# Nanobody recognition of a bacterial N-acetyltransferase

The target is a bacterial N-acetyltransferase, or possibly one domain of it. Its site combines a helical face carrying S50, Y51, E54, Q55, E57 and L58 with a neighbouring strand and loop running from Y79 to L86.

Target sequence: MPVIDYVFRAAQSCEVAEIFGLYVERVRWMDENNINQWNTTGYLERYPVSYYKEQCELGTLYILLNANDGKLAGAVVLYQSDDRWLDKADVPAYYIHNLVTAPGVKGAGVRIIEESERLGIEHGKHCMRLDCAEDNIYLNEYYASKGYVEAGRCKDGLYVGIRREKRLPVIISRL

Starting nanobody: DVQLQASGGGSVQAGGSLRLSCVASQNISMRNTFGWYRQVPGSQRERVALIHGGDVNYAGSVEGRFTISRDNAKNSIYLQMNNLKPEDSAVYYCRARSRGEYWGQGTQVTVSS

Predicted complex (target, then binder):
Amino acid sequence: MPVIDYVFRAAQSCEVAEIFGLYVERVRWMDENNINQWNTTGYLERYPVSYYKEQCELGTLYILLNANDGKLAGAVVLYQSDDRWLDKADVPAYYIHNLVTAPGVKGAGVRIIEESERLGIEHGKHCMRLDCAEDNIYLNEYYASKGYVEAGRCKDGLYVGIRREKRLPVIISRL
Amino acid sequence: DVQLQASGGGSVQAGGSLRLSCVASQNISMRNTFGWYRQVPGSQRERVALIHGGDVNYAGSVEGRFTISRDNAKNSIYLQMNNLKPEDSAVYYCRARSRGEYWGQGTQVTVSS
Repeated sequence: MPVIDYVFRAAQSCEVAEIFGLYVERVRWMDENNINQWNTTGYLERYPVSYYKEQCELGTLYILLNANDGKLAGAVVLYQSDDRWLDKADVPAYYIHNLVTAPGVKGAGVRIIEESERLGIEHGKHCMRLDCAEDNIYLNEYYASKGYVEAGRCKDGLYVGIRREKRLPVIISRL
Repeated sequence: DVQLQASGGGSVQAGGSLRLSCVASQNISMRNTFGWYRQVPGSQRERVALIHGGDVNYAGSVEGRFTISRDNAKNSIYLQMNNLKPEDSAVYYCRARSRGEYWGQGTQVTVSS
């Protein structure tokens, strides 16, 4: 039974260049496989290495590491607020952004989502939230399969997204 | 494009306080990173503080003395600077990151010993 031990933690400054490499490789992979997503939307221009450096400094950039060999398996940015959700901003939440996995690491994306949800529970969040482009069938099906239910639409210029959320178990502290 | 106008600089004695303001020409988005940077002639521009949504970060040299904040209704980012030291003297710049970088004009802060 292959059980891979992972560590999920905030990134360190010295790791940012390697983390950015995951996004560069994912964009290259999309070009090589004739997929039109991050590679055709200017993703690396919108989220350059300096963006991830800033998120690391802000403490919002998290990584998944293989505990056995220390190899980077993926990354995610977890915001604590998002103006696409102002109508529901009174509910404490983490907002999932920039989720990426290393090539060939099966199940890393699921594990990052699970670890992010665990972190949300530990930090008193009631929901996990995100949005996907409405025309990205793969991502919408992917998050729906993880229990992220549709919570309306959002617009940002030409971008039209489907907002998705998953309620977290609430830790009730009774003293 | 975002235009940024920084103000609130001036001269103070060591131990004094100043509040810098940065007004954006467009609505401030929680999905953008805003910050304050400073530069002494002959040196590189250095990060002082960042804000992104409700998350903040400070350079170690100013932590505990400076506070970054924002007021979305006024399209403004602030830097409250307390217990100022002569080494805080610099030109201070506000900055916004979205698809690109946008910088305000600098405002001079001078702290005399």

Numbering is sequential along each chain, with no antibody scheme. All structures and changes in binding described here come from computation, and none has been measured. Each variant is built on and compared with the reference, the best design up to that point.

## 1. S29Q and L50N

With S29Q in CDR1 and L50N in CDR2, predicted affinity falls sharply. In the reference, binder S29 hydrogen-bonds to target D83, and binder L50 rests against target E54, E57 and L58. The variant has no reliable placement. A polar amide probably replaces leucine's nonpolar surface poorly, though either substitution could be responsible.

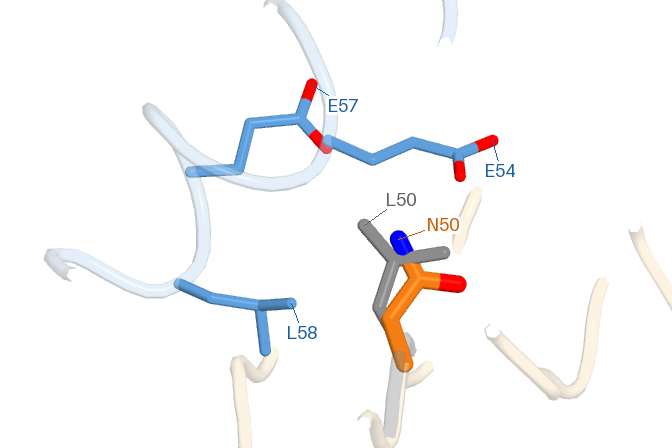
L50N beside target E54, E57 and L58, with the old side chain gray, the new one orange and target residues blue. Here and below, any dashes link polar atoms that lie close in one sampled model; the text goes by what most predictions agree on, which may be fewer bonds.

## 2. T33I and G54A

Predicted affinity is higher with T33I in CDR1 and G54A in CDR2. Isoleucine keeps threonine's contact with target E54 and adds target Y51, while alanine preserves glycine's backbone hydrogen bond to target S81. Added nonpolar contact may outweigh binder M30's loosened hold on target D83. The pair enters the reference.

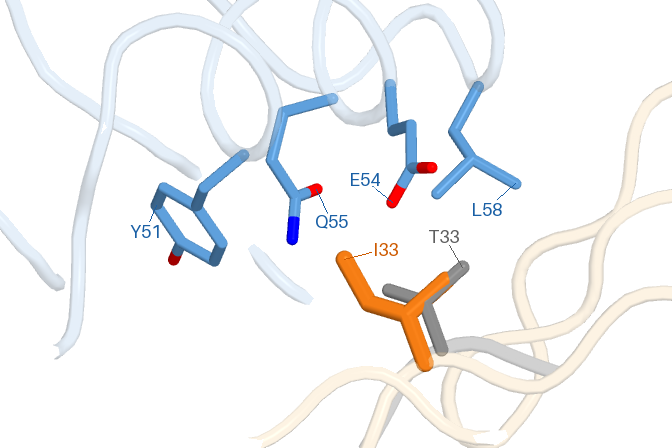
T33I with target Y51, E54, Q55 and L58.

## 3. L50A and S98N

L50A together with S98N in CDR3 is predicted to be severely damaging, and the complex cannot be modelled with confidence. Alanine is likely too short to cover target E54 and L58 as leucine does. Binder S98 only grazes target R46, making L50A the likelier cause.

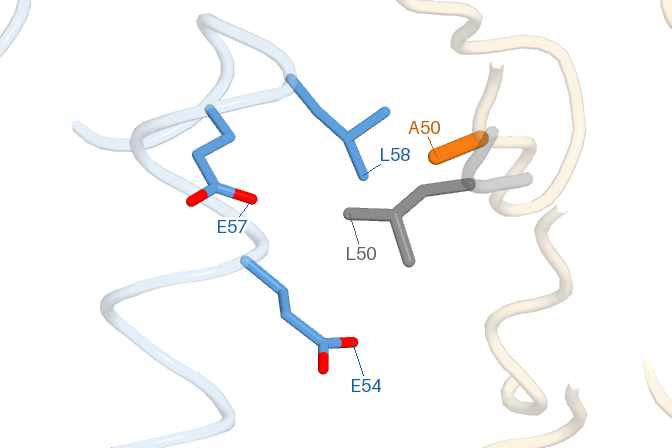
L50A with target E54, E57 and L58.

## 4. L50I and R99K

The variant carrying L50I and the CDR3 substitution R99K is predicted to bind more weakly. Isoleucine retains leucine's contacts with target E54 and L58. Lysine, however, sits near the like charge of target R46, whereas arginine skims target T41, G42 and E45. Repulsion or isoleucine's different branching could explain the decline.

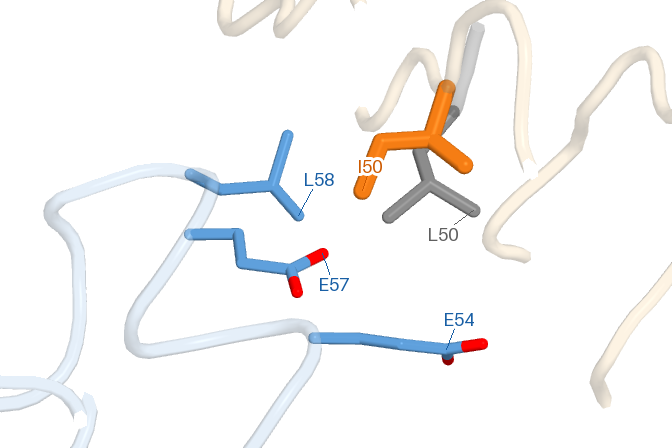
L50I with target E54, E57 and L58.

## 5. R97A

R97A alone, in CDR3, makes predicted affinity much lower. The arginine hydrogen-bonds to target S50, lies against target Y51 and forms a salt bridge with target E54. Alanine can supply none of this, and no dependable binding mode remains, suggesting that the arginine anchors the nanobody on the helix.

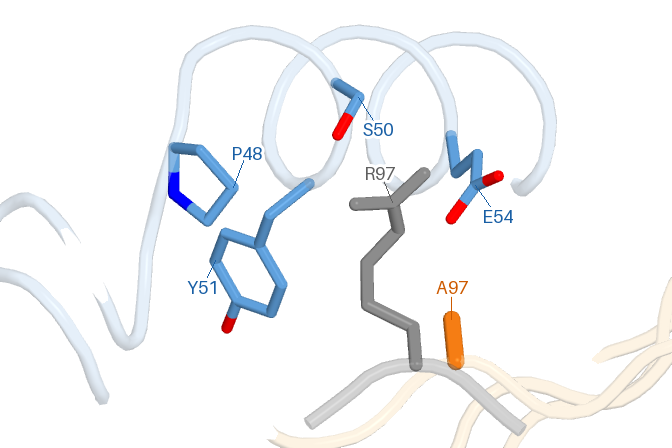
R97A with target P48, S50, Y51 and E54.

## 6. R97Y and S98E

Combining R97Y with S98E brings a steep fall in predicted affinity. The variant's position on the target is uncertain. Tyrosine offers bulk and a hydroxyl but cannot reproduce arginine's salt bridge to target E54. Any effect of glutamate, replacing a serine at the fringe of target R46, cannot be separated.

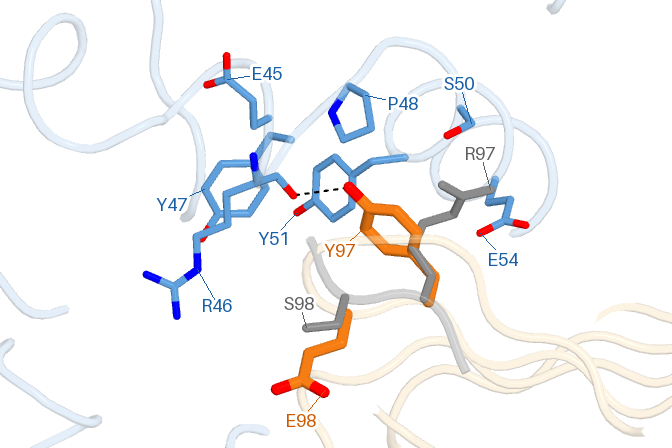
R97Y and S98E with target R46, S50, Y51 and E54 among the residues drawn.

## 7. I33L and V56E

With I33L and the CDR2 substitution V56E, the nanobody is predicted to bind far more weakly. Leucine touches target E54 and L58 but loses isoleucine's contact with target Y51. Glutamate, like valine, only brushes target L58, yet brings negative charge toward an acidic face. Either shape or charge may be at fault.

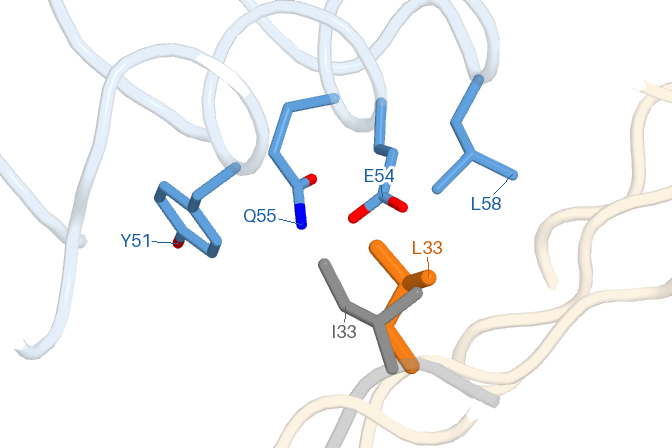
I33L with target Y51, E54, Q55 and L58.

## 8. R95I and R99H

Predicted affinity falls when CDR3 takes R95I and R99H. Isoleucine gives up arginine's salt bridge to target E54 and scarcely reaches that residue. Histidine settles against target R46, replacing faint contacts with target T41, G42 and E45. CDR1 contacts also shift, so the lost bridge is only one candidate explanation.

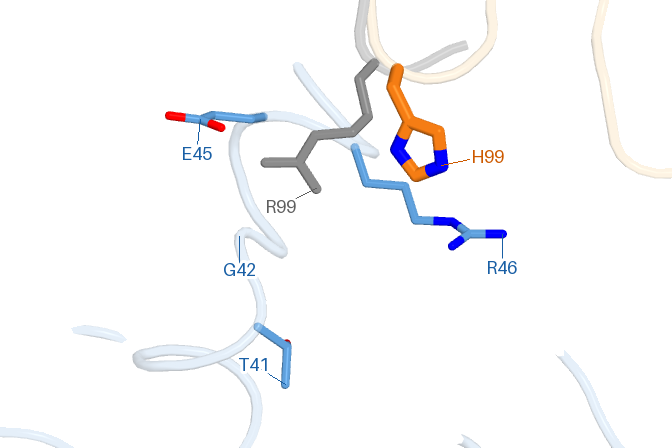
R99H with target T41, G42, E45 and R46.

## 9. L50W and R97S

The pair L50W and R97S is predicted to be highly damaging, leaving no trustworthy arrangement of the complex. Serine lacks the reach and charge with which arginine engages target S50, Y51 and E54, which may be enough to explain the result. Tryptophan could also crowd leucine's place against target L58.

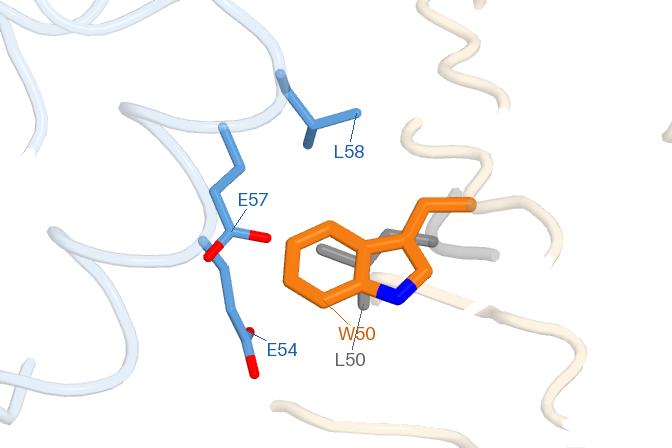
L50W with target E54, E57 and L58.

## 10. H52Y and A54N

Predicted affinity is far lower with H52Y and A54N, both in CDR2. In the reference, histidine hydrogen-bonds to target Q55 and touches target Y79, while alanine's backbone bonds to target S81. The variant cannot be placed reliably. Tyrosine may be too large for histidine's niche, although asparagine could contribute.

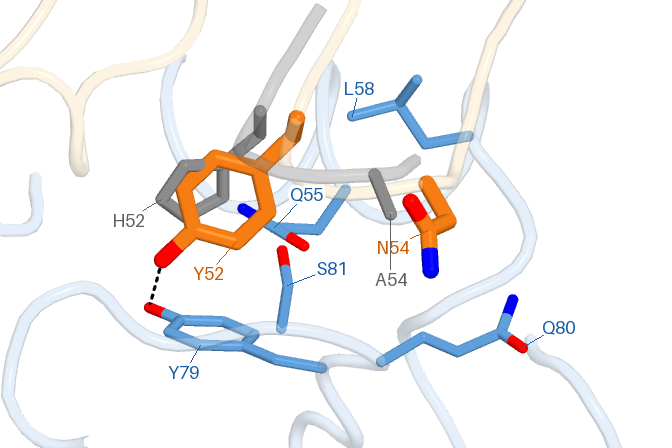
H52Y and A54N with target Q55, L58, Y79, Q80 and S81.

## 11. I33T and L50N

I33T with L50N sends predicted affinity down steeply, and the modelled complex is unreliable. The original side chains together cover target Y51, E54 and L58, and both replacements are more polar. Since the starting design accommodates threonine at 33, suspicion falls mainly on L50N.

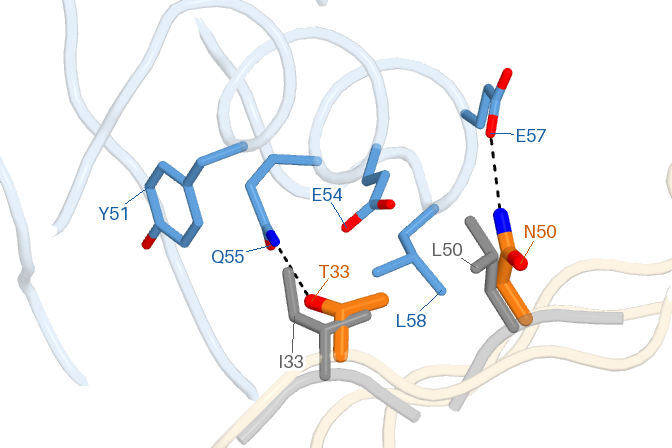
I33T and L50N with target Y51, E54, Q55, E57 and L58.

## 12. R31M and G53N

A variant with R31M in CDR1 and G53N in CDR2 is predicted to bind much more weakly. Arginine touches target D83 and forms a salt bridge with target D156, despite the nearby positive charge of target R84. Methionine makes no lasting contact. Asparagine turns glycine's glancing contact with target S81 into a hydrogen bond to its backbone, apparently without compensating.

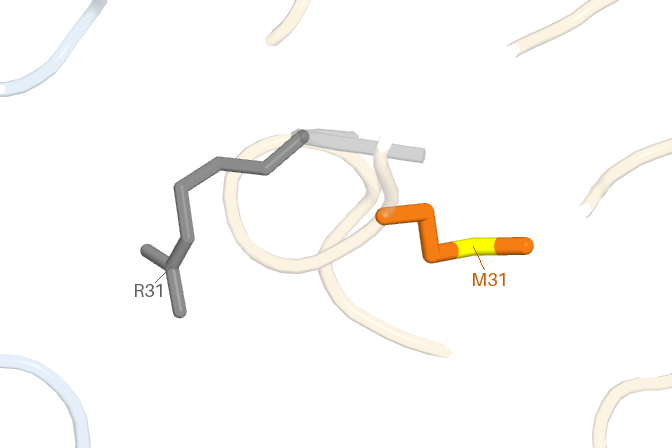
R31M, with the old binder laid onto the new pose and no target residue close enough to draw.

## 13. M30L

M30L, in CDR1, is predicted to be advantageous and is carried forward. Methionine and leucine both make only marginal contact with target D83, so the contacts do not explain the gain.

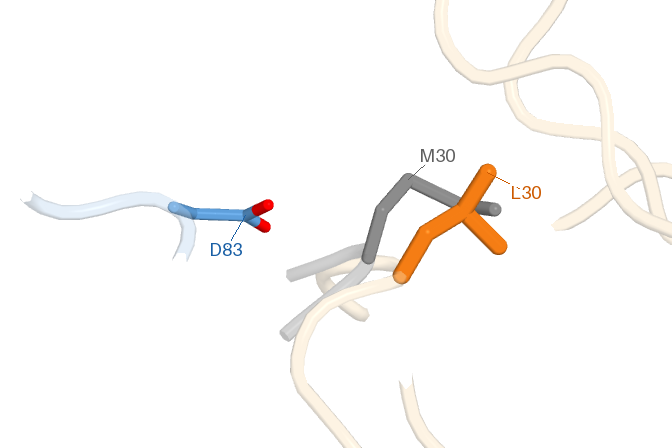
M30L with target D83.

## 14. A54I and N57S

Predicted affinity rises with A54I and N57S in CDR2. Isoleucine trades alanine's backbone hydrogen bond to target S81 for contact with target Q80. Serine keeps asparagine's hydrogen bond to the backbone of target E57 and now lies against target L58. A closer CDR2 fit may offset binder R99's lost contacts with target T41, G42 and R46. Both substitutions join the reference.

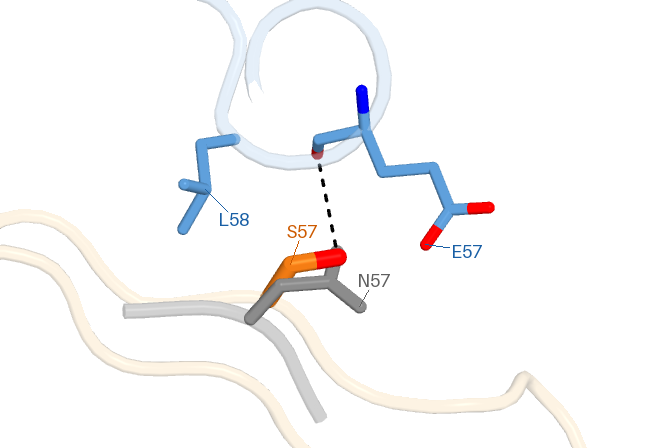
N57S with target E57 and L58.

## 15. F34M

F34M, in CDR1, is predicted to be tolerated, with affinity essentially unchanged. Neither side chain engages the target consistently. Elsewhere, binder Y37 gains a hydrogen bond to target E54 while binder R31 loses a salt bridge to target D82. The reference keeps phenylalanine.

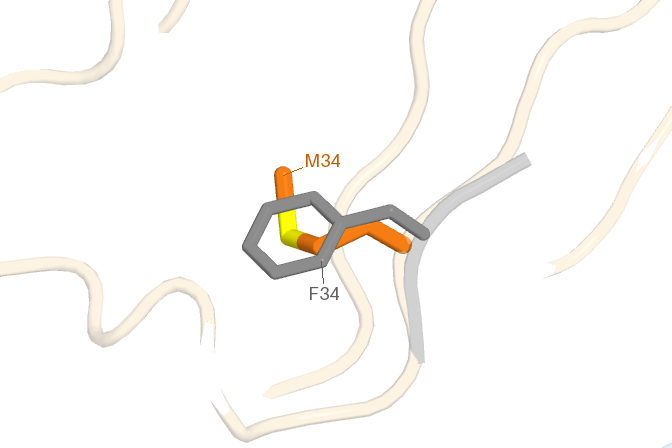
F34M, with no target residue close enough to draw.

## 16. R97G

With R97G alone, predicted affinity is much lower. Glycine hardly reaches target E54 and forfeits arginine's salt bridge there, along with its contacts to target S50 and Y51. Binder I33 gains contact with target Q55 and L58, but this seems unable to replace the anchor.

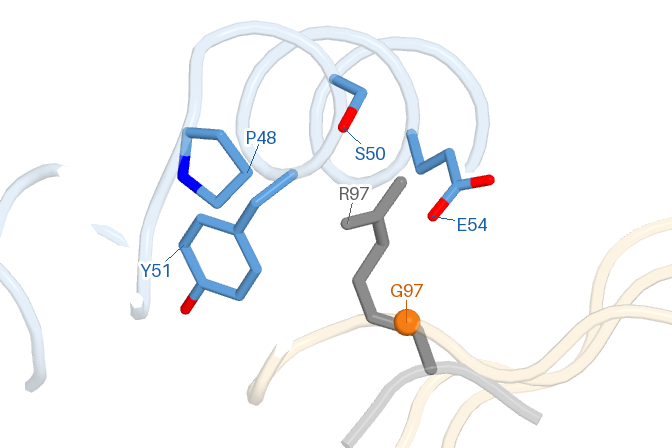
R97G with target P48, S50, Y51 and E54.

## 17. I28M, H52Q, D55T and R95S

The variant combining I28M, H52Q, D55T and R95S is predicted to bind more tightly and becomes the reference. Glutamine preserves histidine's hydrogen bond to target Q55 and contact with target Y79. Threonine keeps aspartate's hydrogen bond to target Q80 and leans on target L58 instead of T60, removing a negative charge near an acidic surface. Position 28 in CDR1 has no steady contact before or after. Serine at 95 abandons the salt bridge to target E54, which is therefore dispensable in this combination. No substitution can be credited individually.

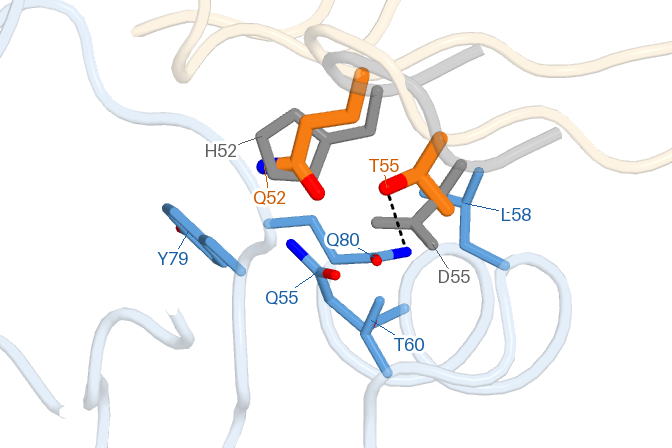
H52Q and D55T with target Q55, L58, T60, Y79 and Q80.

## What the target asks of a binder

Variant 17 is the best design, with a confidently modelled interface and far higher predicted affinity than the start. It carries I28M, M30L, T33I, H52Q, G54I, D55T, N57S and R95S.

Final nanobody: DVQLQASGGGSVQAGGSLRLSCVASQNMSLRNIFGWYRQVPGSQRERVALIQGITVSYAGSVEGRFTISRDNAKNSIYLQMNNLKPEDSAVYYCSARSRGEYWGQGTQVTVSS

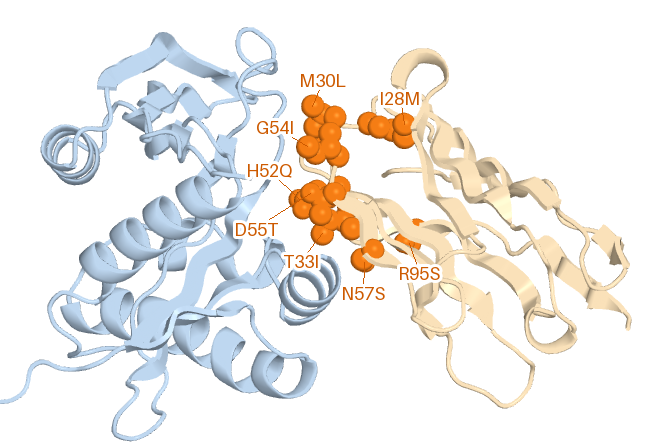
The final complex, with the target pale blue, the binder pale orange and side chains that differ from the start as orange spheres.

The predictions most clearly favor arginine at binder position 97, where one long, positive side chain engages target S50, Y51 and E54. They also favor nonpolar cover for the helix, with isoleucine at 33 reaching target Y51 and leucine at 50 against target L58, though neither position is varied alone. Framework Y37 hydrogen-bonds to target E54, and framework R47 pairs with target E57.

In CDR2, the favored design uses modest, uncharged hydrogen-bonding side chains: glutamine at 52 for target Q55, threonine at 55 for target Q80 and serine at 57 for the backbone of target E57. Isoleucine at 54 adds contact with target Q80. In CDR1, binder S29, L30 and R31 meet the acidic loop at target D82 and D83.

The predictions argue against replacing binder R97. With less certainty, because the substitutions come in pairs, they disfavor small, polar or bulky residues at binder position 50, tyrosine at 52, negative charge at 56 and loss of the arginine at 31.